Mutating a nanobody against a sigma-70 region 4 domain protein

A tyrosine on a helix, with glutamine, lysine, glutamate and leucine side chains nearby, was the landmark of this site on an RNA polymerase sigma-70 region 4 domain-containing protein. The binder was a 125-residue nanobody, numbered sequentially along its chain and not by an antibody scheme.

Target sequence: MKANKYTVPFIVSLIQNKDKIGESRFYKADLSACDILIDLDTILEKANLTAKQQYILENCWIKGYTQDEVAKKLGITQQMCVKHCNAIKKKIERVLMDMGEIM

Starting nanobody: QVQLVESGGGSVQAGGSLRLSCAASGSTFGIYIAGWFRQAPGKEREGVAALNRVDEIPYYADSVKGRFTVSLDNAKNTVYLQMNSLKPEDTALYYCAASRIPSNEPLDPSRYEYWGQGTQVTVSA

Folding the sequences together gives this model.
């Protein structure tokens, strides 16, 4: 049984730092940067995010806008944007469970 | 990288209907706008209809409003264009297009990065 490669917080960190994945602090002991990026793409594809969830992920986590700023762009409350972020994390968690990475 | 393939084109008499399909293969992650464009011989490519996937708001050229309907099937990654009450002036090569960038001008072809190869629609008088 192989060791867990990924947790939800680690995947969120990878998304937030996608442009910096070549730095050694993001490497797992047995993975290259290319393998990490491929695994990230696979996880996001399997998460089957809605277009709204993809927009929130890209703007909040990749582009670094605050949840308040993204909520304004979407015409929703900041609290609703937080709920969408949590829903995205739950979809990622489901993929990791299906891959045998977490319980 | 997304690939777009149109289908459903053909010949029909004026007043008839056709339904175009645009199937996306590859990753559609971060594709926020899908659009239909057309080009008749000797004319510039023009926007027909577009759909913002984030808020599901459709946009139509004035020449097709009330006759054409754009819709999306997320489960099949397919965008449809239902064309009713077709006219000879609707004869053109119809293209599907997609963009990663939301736009306030979704019928402007310069706003789109991904294009299909087109499907011919011919409407006889």
């Amino acid at each position: 049984m192989k060791a867990n490669k990924y947790t939800v917080p680690f995947i969120v960190s990878l998304i937030q730092n996608k442009d910096k994945i070549g730095e050694s602090r993001f490497y797992k002991a047995d993975l290259s940067a290319c393998d990490i990026l491929i695994d990230l793409d696979t996880i996001l594809e399997k998460a089957n995010l809605t277009a709204k969830q993809q927009y929130i992920l890209e703007n909040c986590w990749i582009k670094g806008y605050t949840q308040d700023e993204v909520a304004k762009k979407l015409g929703i409350t900041q609290q609703m944007c937080v709920k969408h972020c949590n829903a995205i994390k739950k979809k990622i968690e489901r993929v990791l469970m299906d891959m045998g990475e977490i319980m | 990288q997304v690939q777009l393939v149109e289908s459903g084109g053909g010949s029909v008499q004026a007043g008839g209907s056709l339904r175009l399909s645009c199937a996306a293969s590859g990753s559609t992650f971060g594709i926020y706008i899908a659009g239909w464009f057309r080009q008749a011989p000797g004319k510039e490519r023009e926007g027909v209809a577009a759909l913002n996937r984030v808020d599901e708001i459709p946009y139509y050229a004035d020449s097709v409003k009330g006759r054409f309907t754009v819709s999306l099937d997320n489960a099949k990654n397919t965008v449809y264009l239902q064309m009713n009450s077709l006219k000879p002036e609707d004869t053109a090569l119809y293209y599907c297009a997609a963009s990663r960038i939301p736009s306030n001008e979704p019928l402007d072809p310069s706003r789109y990065e991904y294009w299909g190869q087109g499907t011919q629609v011919t409407v006889s008088a």

Every structure and every verdict on binding here was computed, and none was measured. Each mutant was built on the best design so far, the parent, and compared with it. Mutations always refer to the nanobody.

1. Benchmarked against the starting design, Y32M+P102Y ranked lower for predicted binding. It removed an aromatic ring from CDR1 and put one in place of a CDR3 proline. Neither the parent nor the mutant could be placed reliably on the target, so there were no contacts to explain the drop.

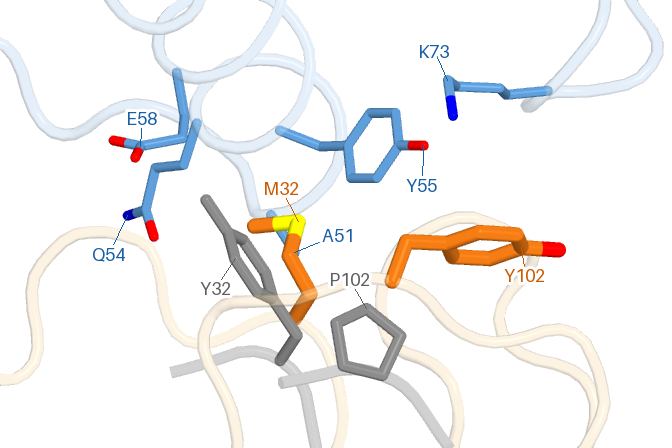
Y32M+P102Y with target A51, Q54, Y55, E58 and K73, showing, as in all close-ups, old side chains in gray, new ones in orange and target residues in blue. Dashes in these pictures mark polar contacts in a single prediction; the text counts only contacts that most of the models share.

2. Mutant N104D behaved as an improved binder in the prediction and became the parent. Swapping an amide for a carboxylate added a negative charge to CDR3, and the complex now had a credible model. Yet D104 made no consistent contact with the target. The effect may have been indirect, perhaps through the shape of the loop.

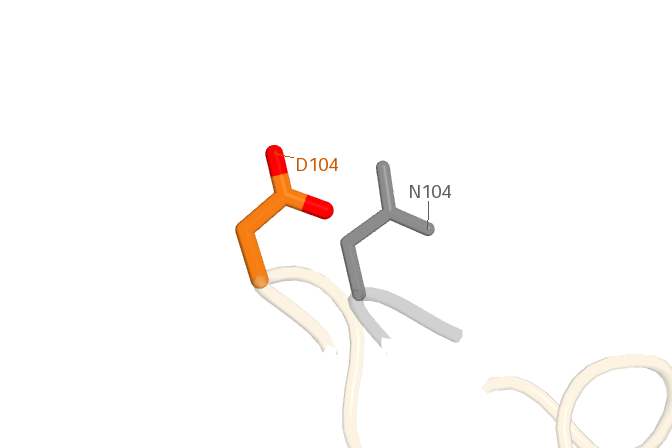
N104D, with no target residue close enough to be drawn.

3. In silico, Y32N lowered the expected affinity. In the parent, this CDR1 tyrosine lay against target Q54 and Y55 and hydrogen-bonded to target E58, while the mutant had no dependable placement. Asparagine can donate hydrogen bonds too, but it was probably too short to reach the glutamate, and it had no ring to cover the neighboring side chains.

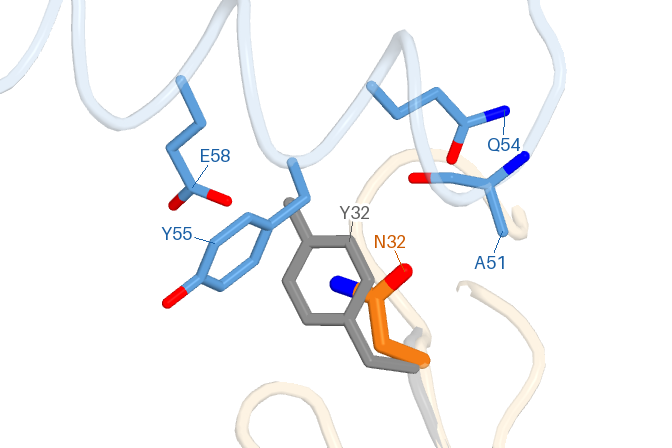
Y32N, laid onto the parent's pose, with target A51, Q54, Y55 and E58.

4. With F29G+G30V+R53G+V54Q, the nanobody was predicted to grip the target far worse. In the parent's CDR1, F29 rested on target Q54 and the G30 backbone hydrogen-bonded to that same glutamine. In CDR2, R53 met target A51, and V54 sat against target K52 and Y55. Stripping two large side chains, enlarging the glycine and making the valine polar left no trustworthy complex, though the blame could not be divided.

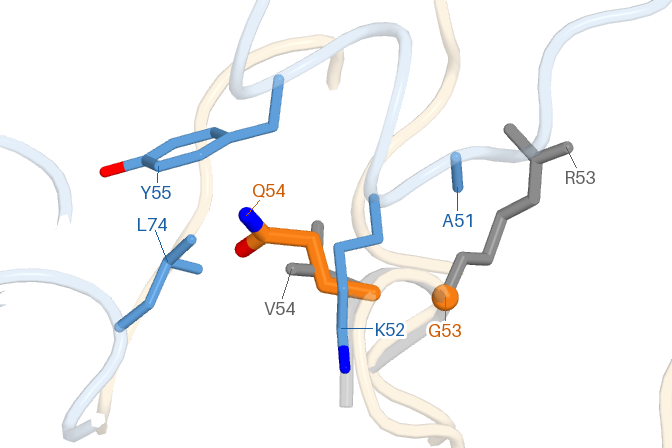
V54Q and R53G, laid onto the parent's pose, with target A51, K52, Y55 and L74.

5. Y32H+V54L was worth a look because it severely impaired predicted binding. Both original residues had touched target Y55, one from CDR1 and one from CDR2. Histidine kept a ring but had less reach toward target E58, and leucine kept the hydrophobic character but changed the size and branching. Either might explain why the model no longer settled on a binding mode.

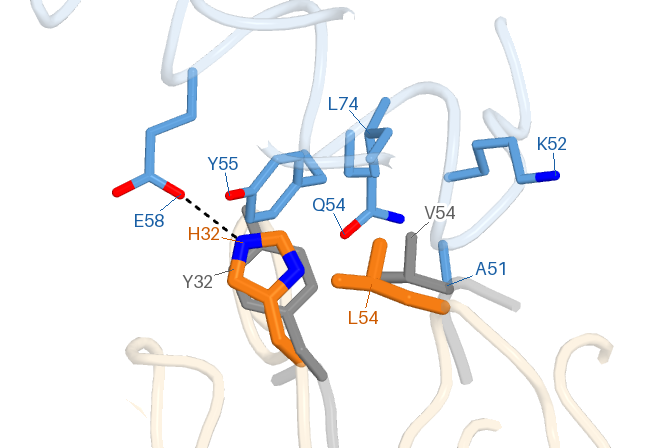
Y32H+V54L with target A51, K52, Q54, Y55, E58 and L74.

6. Introducing F29S+G30D+R53H+V54T sharply lowered predicted binding. The CDR1 contacts with target Q54 and the CDR2 contacts with target A51, K52 and Y55 were again all disturbed at once, and the docking became uncertain. Threonine has nearly the shape of valine, but with three other mutations present, this said little about whether a hydroxyl was tolerable there.

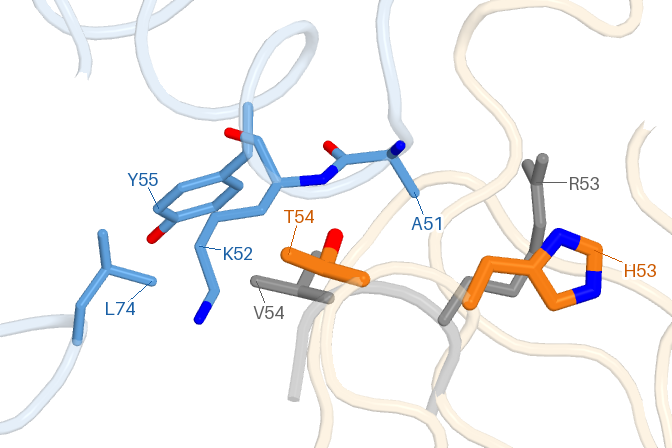
V54T and R53H, laid onto the parent's pose, with target A51, K52, Y55 and L74.

7. Set against the parent, F29G+Y32M+V54W+R100H ranked far lower for predicted binding. It removed both CDR1 rings that lay on target Q54, put a bulky indole where valine had fitted, and replaced the CDR3 arginine that formed a salt bridge with target E58. Both side chains engaging that glutamate were thus gone. No reliable complex emerged, and no single cause could be picked out.

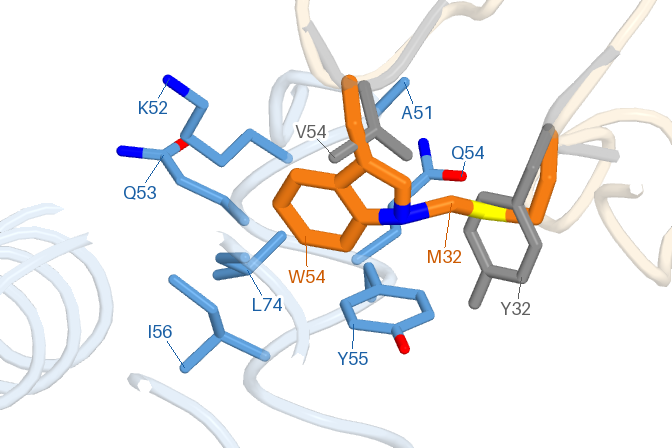
Y32M and V54W, laid onto the parent's pose, with target residues including K52, Q54, Y55 and L74.

8. Mutant D55L+P102Y was modelled as a stronger binder and became the parent. In CDR2, the aspartate had made no lasting contact, whereas the leucine just grazed target L74. In CDR3, tyrosine took over the proline's contact with target Y55, plausibly offering it a broader surface, though neither mutation was tested alone. The salt bridge from nanobody R100 to target E58 disappeared, so it was evidently dispensable here. P102Y had also been in the first mutant, a reminder that a losing combination need not condemn each of its parts.

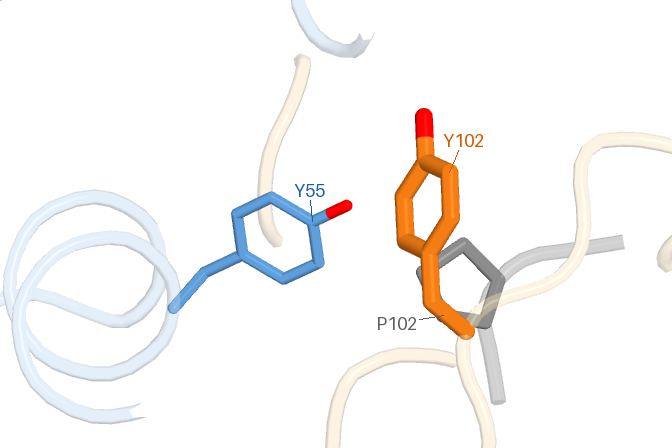
P102Y with target Y55.

9. In silico, F29W+P58T raised the expected affinity, and both mutations were carried forward. The CDR1 phenylalanine had touched only target Q54. Tryptophan kept that contact and extended to L49, in a target loop. Nanobody position 58, in CDR2, stayed clear of the target as either proline or threonine. The larger ring covering a leucine was the likelier explanation, although an indirect effect of removing the proline remained possible.

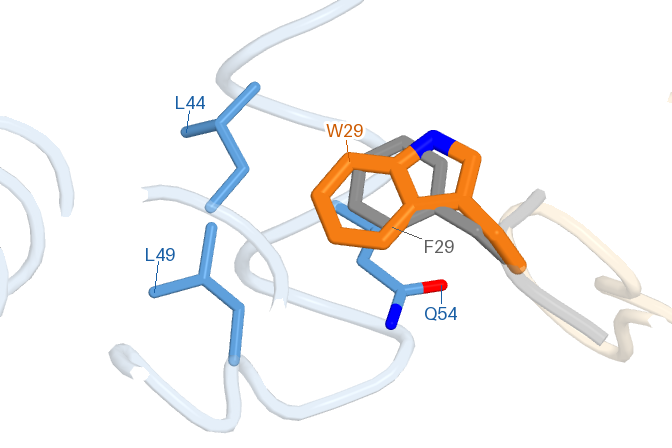
F29W with target L44, L49 and Q54.

10. With G30P+Y32L+R53P+Y102F, the predicted grip was much weaker. By now the parent's Y32 lay against target Q54, Y55 and E58, hydrogen-bonding to both E58 and the Q54 backbone, and a leucine side chain could make no such bonds. Prolines constrained the backbone where G30 had bonded to target Q54 and R53 had met target A51, while the ring facing target Y55 from CDR3 lost its hydroxyl. The mutant could not be docked convincingly.

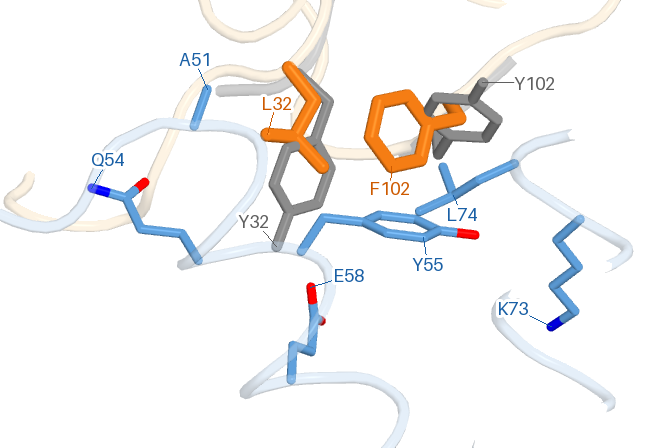
Y32L and Y102F, laid onto the parent's pose, with target A51, Q54, Y55, E58, K73 and L74.

11. W29S deserved attention because, on its own, it greatly weakened predicted binding. Serine was far too small to span target L49 and Q54 as the indole had, and the model lost its defined orientation. Together with the earlier gain on going from phenylalanine to tryptophan, this suggested that this part of the target rewarded a large hydrophobic surface.

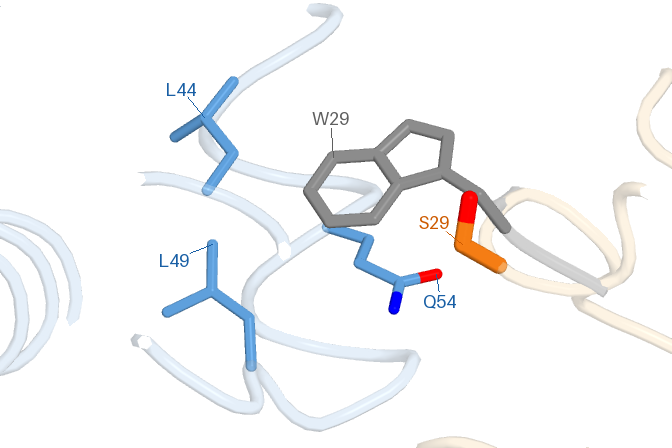
W29S, laid onto the parent's pose, with target L44, L49 and Q54.

12. Introducing Y32W cut predicted binding steeply. Tryptophan remained aromatic, but it was wider and lacked the hydroxyl suited to target E58, and no reliable arrangement was found. With both a smaller and a larger residue now losing as single mutations, the position seemed to need tyrosine's particular shape and polar tip against target Q54, Y55 and E58.

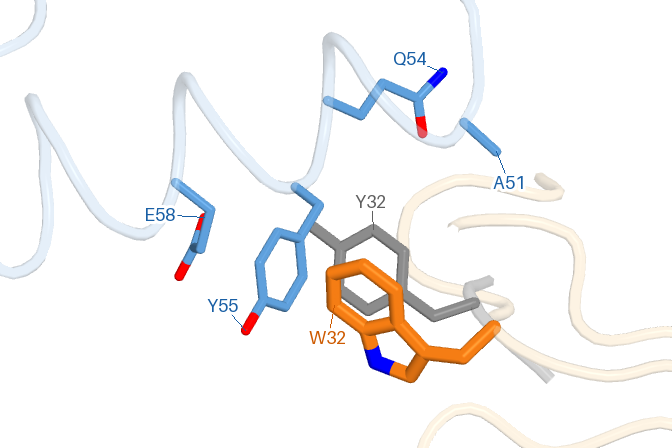
Y32W with target A51, Q54, Y55 and E58.

13. Compared with the parent, Y32L+V54I+L55F+Y102Q ranked far lower for computed binding. All three nanobody side chains touching target Y55 were changed, and two lost their rings. The leucine now settled against target L74 also became a stiffer phenylalanine. The mutant's placement was uncertain. Losing Y32 could have been enough, but the other mutations could not be cleared.

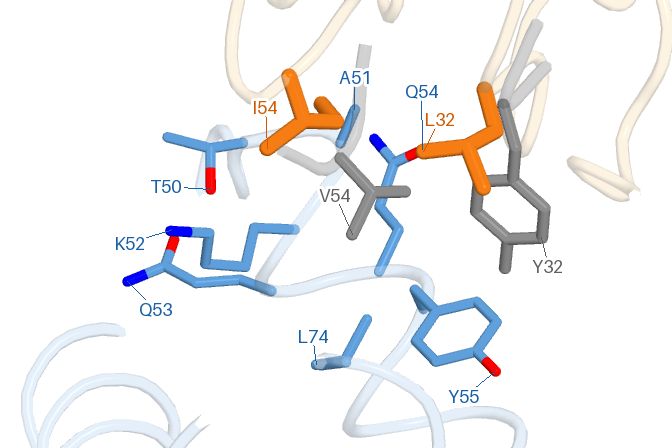
Y32L and V54I, laid onto the parent's pose, with target residues including A51, K52, Q54, Y55 and L74.

14. Mutant G30A+I31N+L55V+Y102S behaved as a badly compromised binder in the prediction. It added a methyl at the glycine bonded to target Q54 and made I31, which only brushed target A51, polar. It also shortened the side chains facing target L74 and Y55. No convincing complex formed even with Y32 and W29 intact, so those rings apparently could not hold the interface alone.

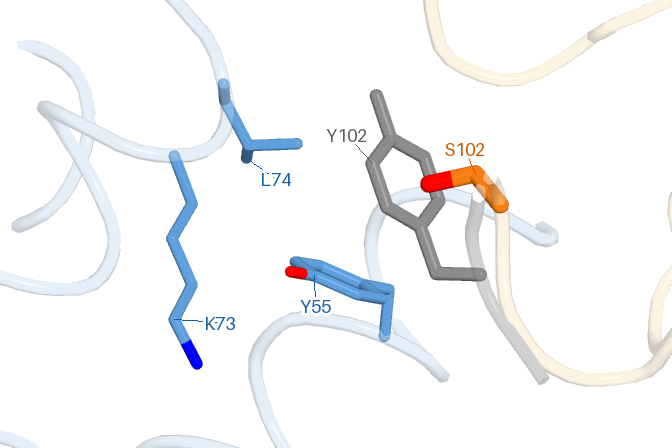
Y102S, laid onto the parent's pose, with target Y55, K73 and L74.

15. In silico, G30T reduced the expected affinity drastically. The glycine had hydrogen-bonded to target Q54 through its backbone, which threonine could in principle also do, yet the mutant had no secure position on the target. A side chain here may have crowded the glutamine or disfavored a loop conformation that glycine adopts easily. Either reading fitted the losses in the mutants carrying valine, aspartate, proline or alanine there.

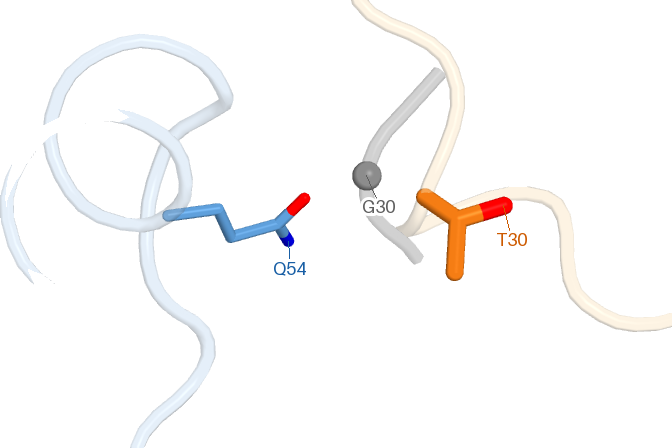
G30T, laid onto the parent's pose, with target Q54.

16. With Y32F+V54I+L55N+Y102E, the nanobody was predicted to hold the target far less well. This time the contacts could still be read. Nanobody F32 lay on target Q54 and Y55 but lost the tyrosine's hydrogen bonds, and N55 no longer held target L74. Nanobody I54 kept the valine's contacts, E102 touched and hydrogen-bonded to target Y55, and W29 gained a hydrogen bond to target E58. The new bonds apparently did not repay the losses, among which the missing Y32 hydroxyl was one suspect.

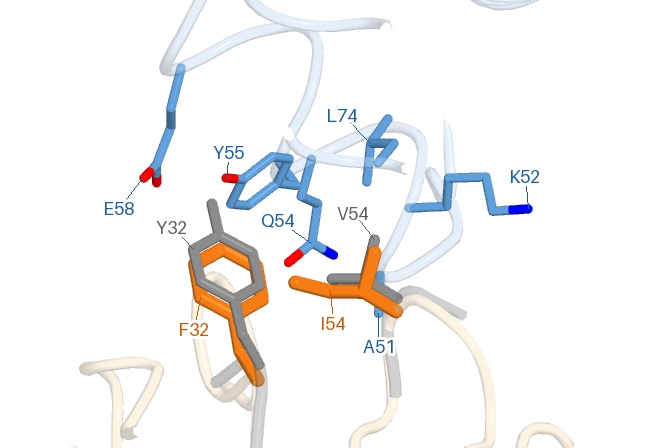
Y32F and V54I with target A51, K52, Q54, Y55, E58 and L74.

17. L55Y merited a look because it strongly impaired modelled binding. The new CDR2 tyrosine stayed against target L74, as the leucine had, and even added a hydrogen bond to that residue's backbone. The contacts therefore did not explain the loss. A rigid ring may have been awkward to accommodate here, and an extra hydrogen bond was clearly no guarantee of a better prediction.

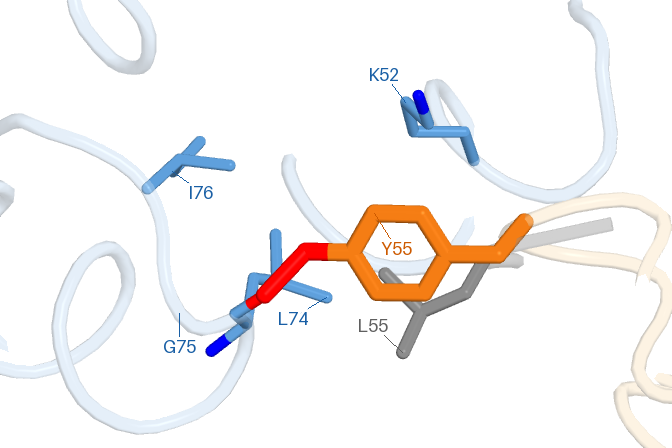
L55Y with target K52, L74, G75 and I76.

18. Introducing G30Q+I31V lowered predicted binding by a wide margin and left the docking unresolved. Valine merely trimmed a CDR1 residue that had hardly reached target A51, while glutamine put a long side chain on the glycine bonded to target Q54. Given the result for G30T alone, the loss of glycine was the more probable cause.

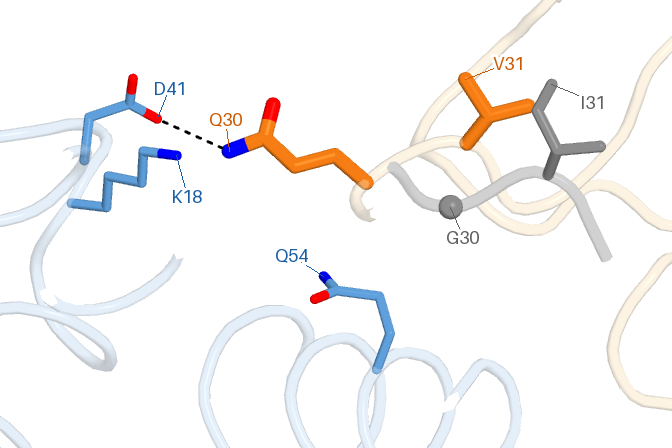
G30Q+I31V with target K18, D41 and Q54.

19. Benchmarked against the parent, I33A+L55R+I101T+S103T ranked higher for predicted binding and was kept. Nanobody position 33 in CDR1 and positions 101 and 103 in CDR3 had no persistent target contact before or after. Arginine preserved the leucine's contact with target L74, presumably through its flexible aliphatic stem. Nanobody V54 now reached L74 as well, while Y32 no longer leaned on target E58 but kept its hydrogen bond to it. This looked like a small reseating of the loops, which could not be credited to any one mutation.

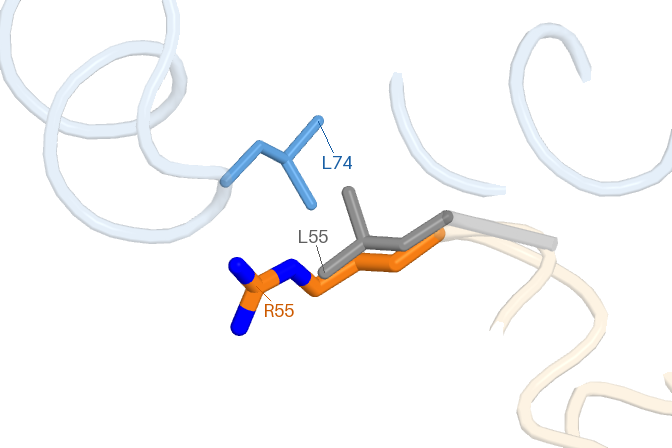
L55R with target L74.

The best design overall was that last mutant, which differed from the start by F29W+I33A+D55R+P58T+I101T+P102Y+S103T+N104D. It ranked far above the starting nanobody for predicted binding, and its interface was modelled with confidence.

Final nanobody: QVQLVESGGGSVQAGGSLRLSCAASGSTWGIYAAGWFRQAPGKEREGVAALNRVREITYYADSVKGRFTVSLDNAKNTVYLQMNSLKPEDTALYYCAASRTYTDEPLDPSRYEYWGQGTQVTVSA

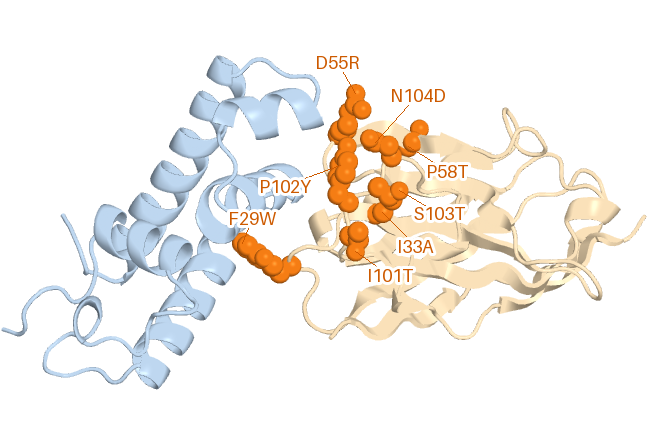
The whole final complex, with the target in pale blue, the nanobody in pale orange and side chains that differ from the start as orange spheres.

What the predictions favored against this target was, above all, a CDR1 fitted around target Q54. That meant a large aromatic at nanobody position 29, where tryptophan finally covered target L44, L49, Q54 and L57. It meant glycine at 30, bonding to target Q54 through its backbone, and tyrosine at 32, lying on target Q54 and Y55 and hydrogen-bonding to E58. Single mutations supported all three choices.

The other loops completed the interface. In CDR2, R53 met target A51, a compact hydrophobic V54 fitted against target K52, Y55 and L74, and a nonaromatic side chain at 55, leucine or arginine, rested on target L74. In CDR3, Y102 lay against target Y55 and K73. Positions 53, 54 and 102 were only ever changed in combination, so their preferences were less certain. Aspartate at 104 was also favored, despite making no steady contact.

The predictions argued against a small residue at nanobody position 29, any side chain at 30, a replacement for the tyrosine at 32, and tyrosine at 55. They also gave no support to trading well-fitted hydrophobic contacts for additional hydrogen bonds.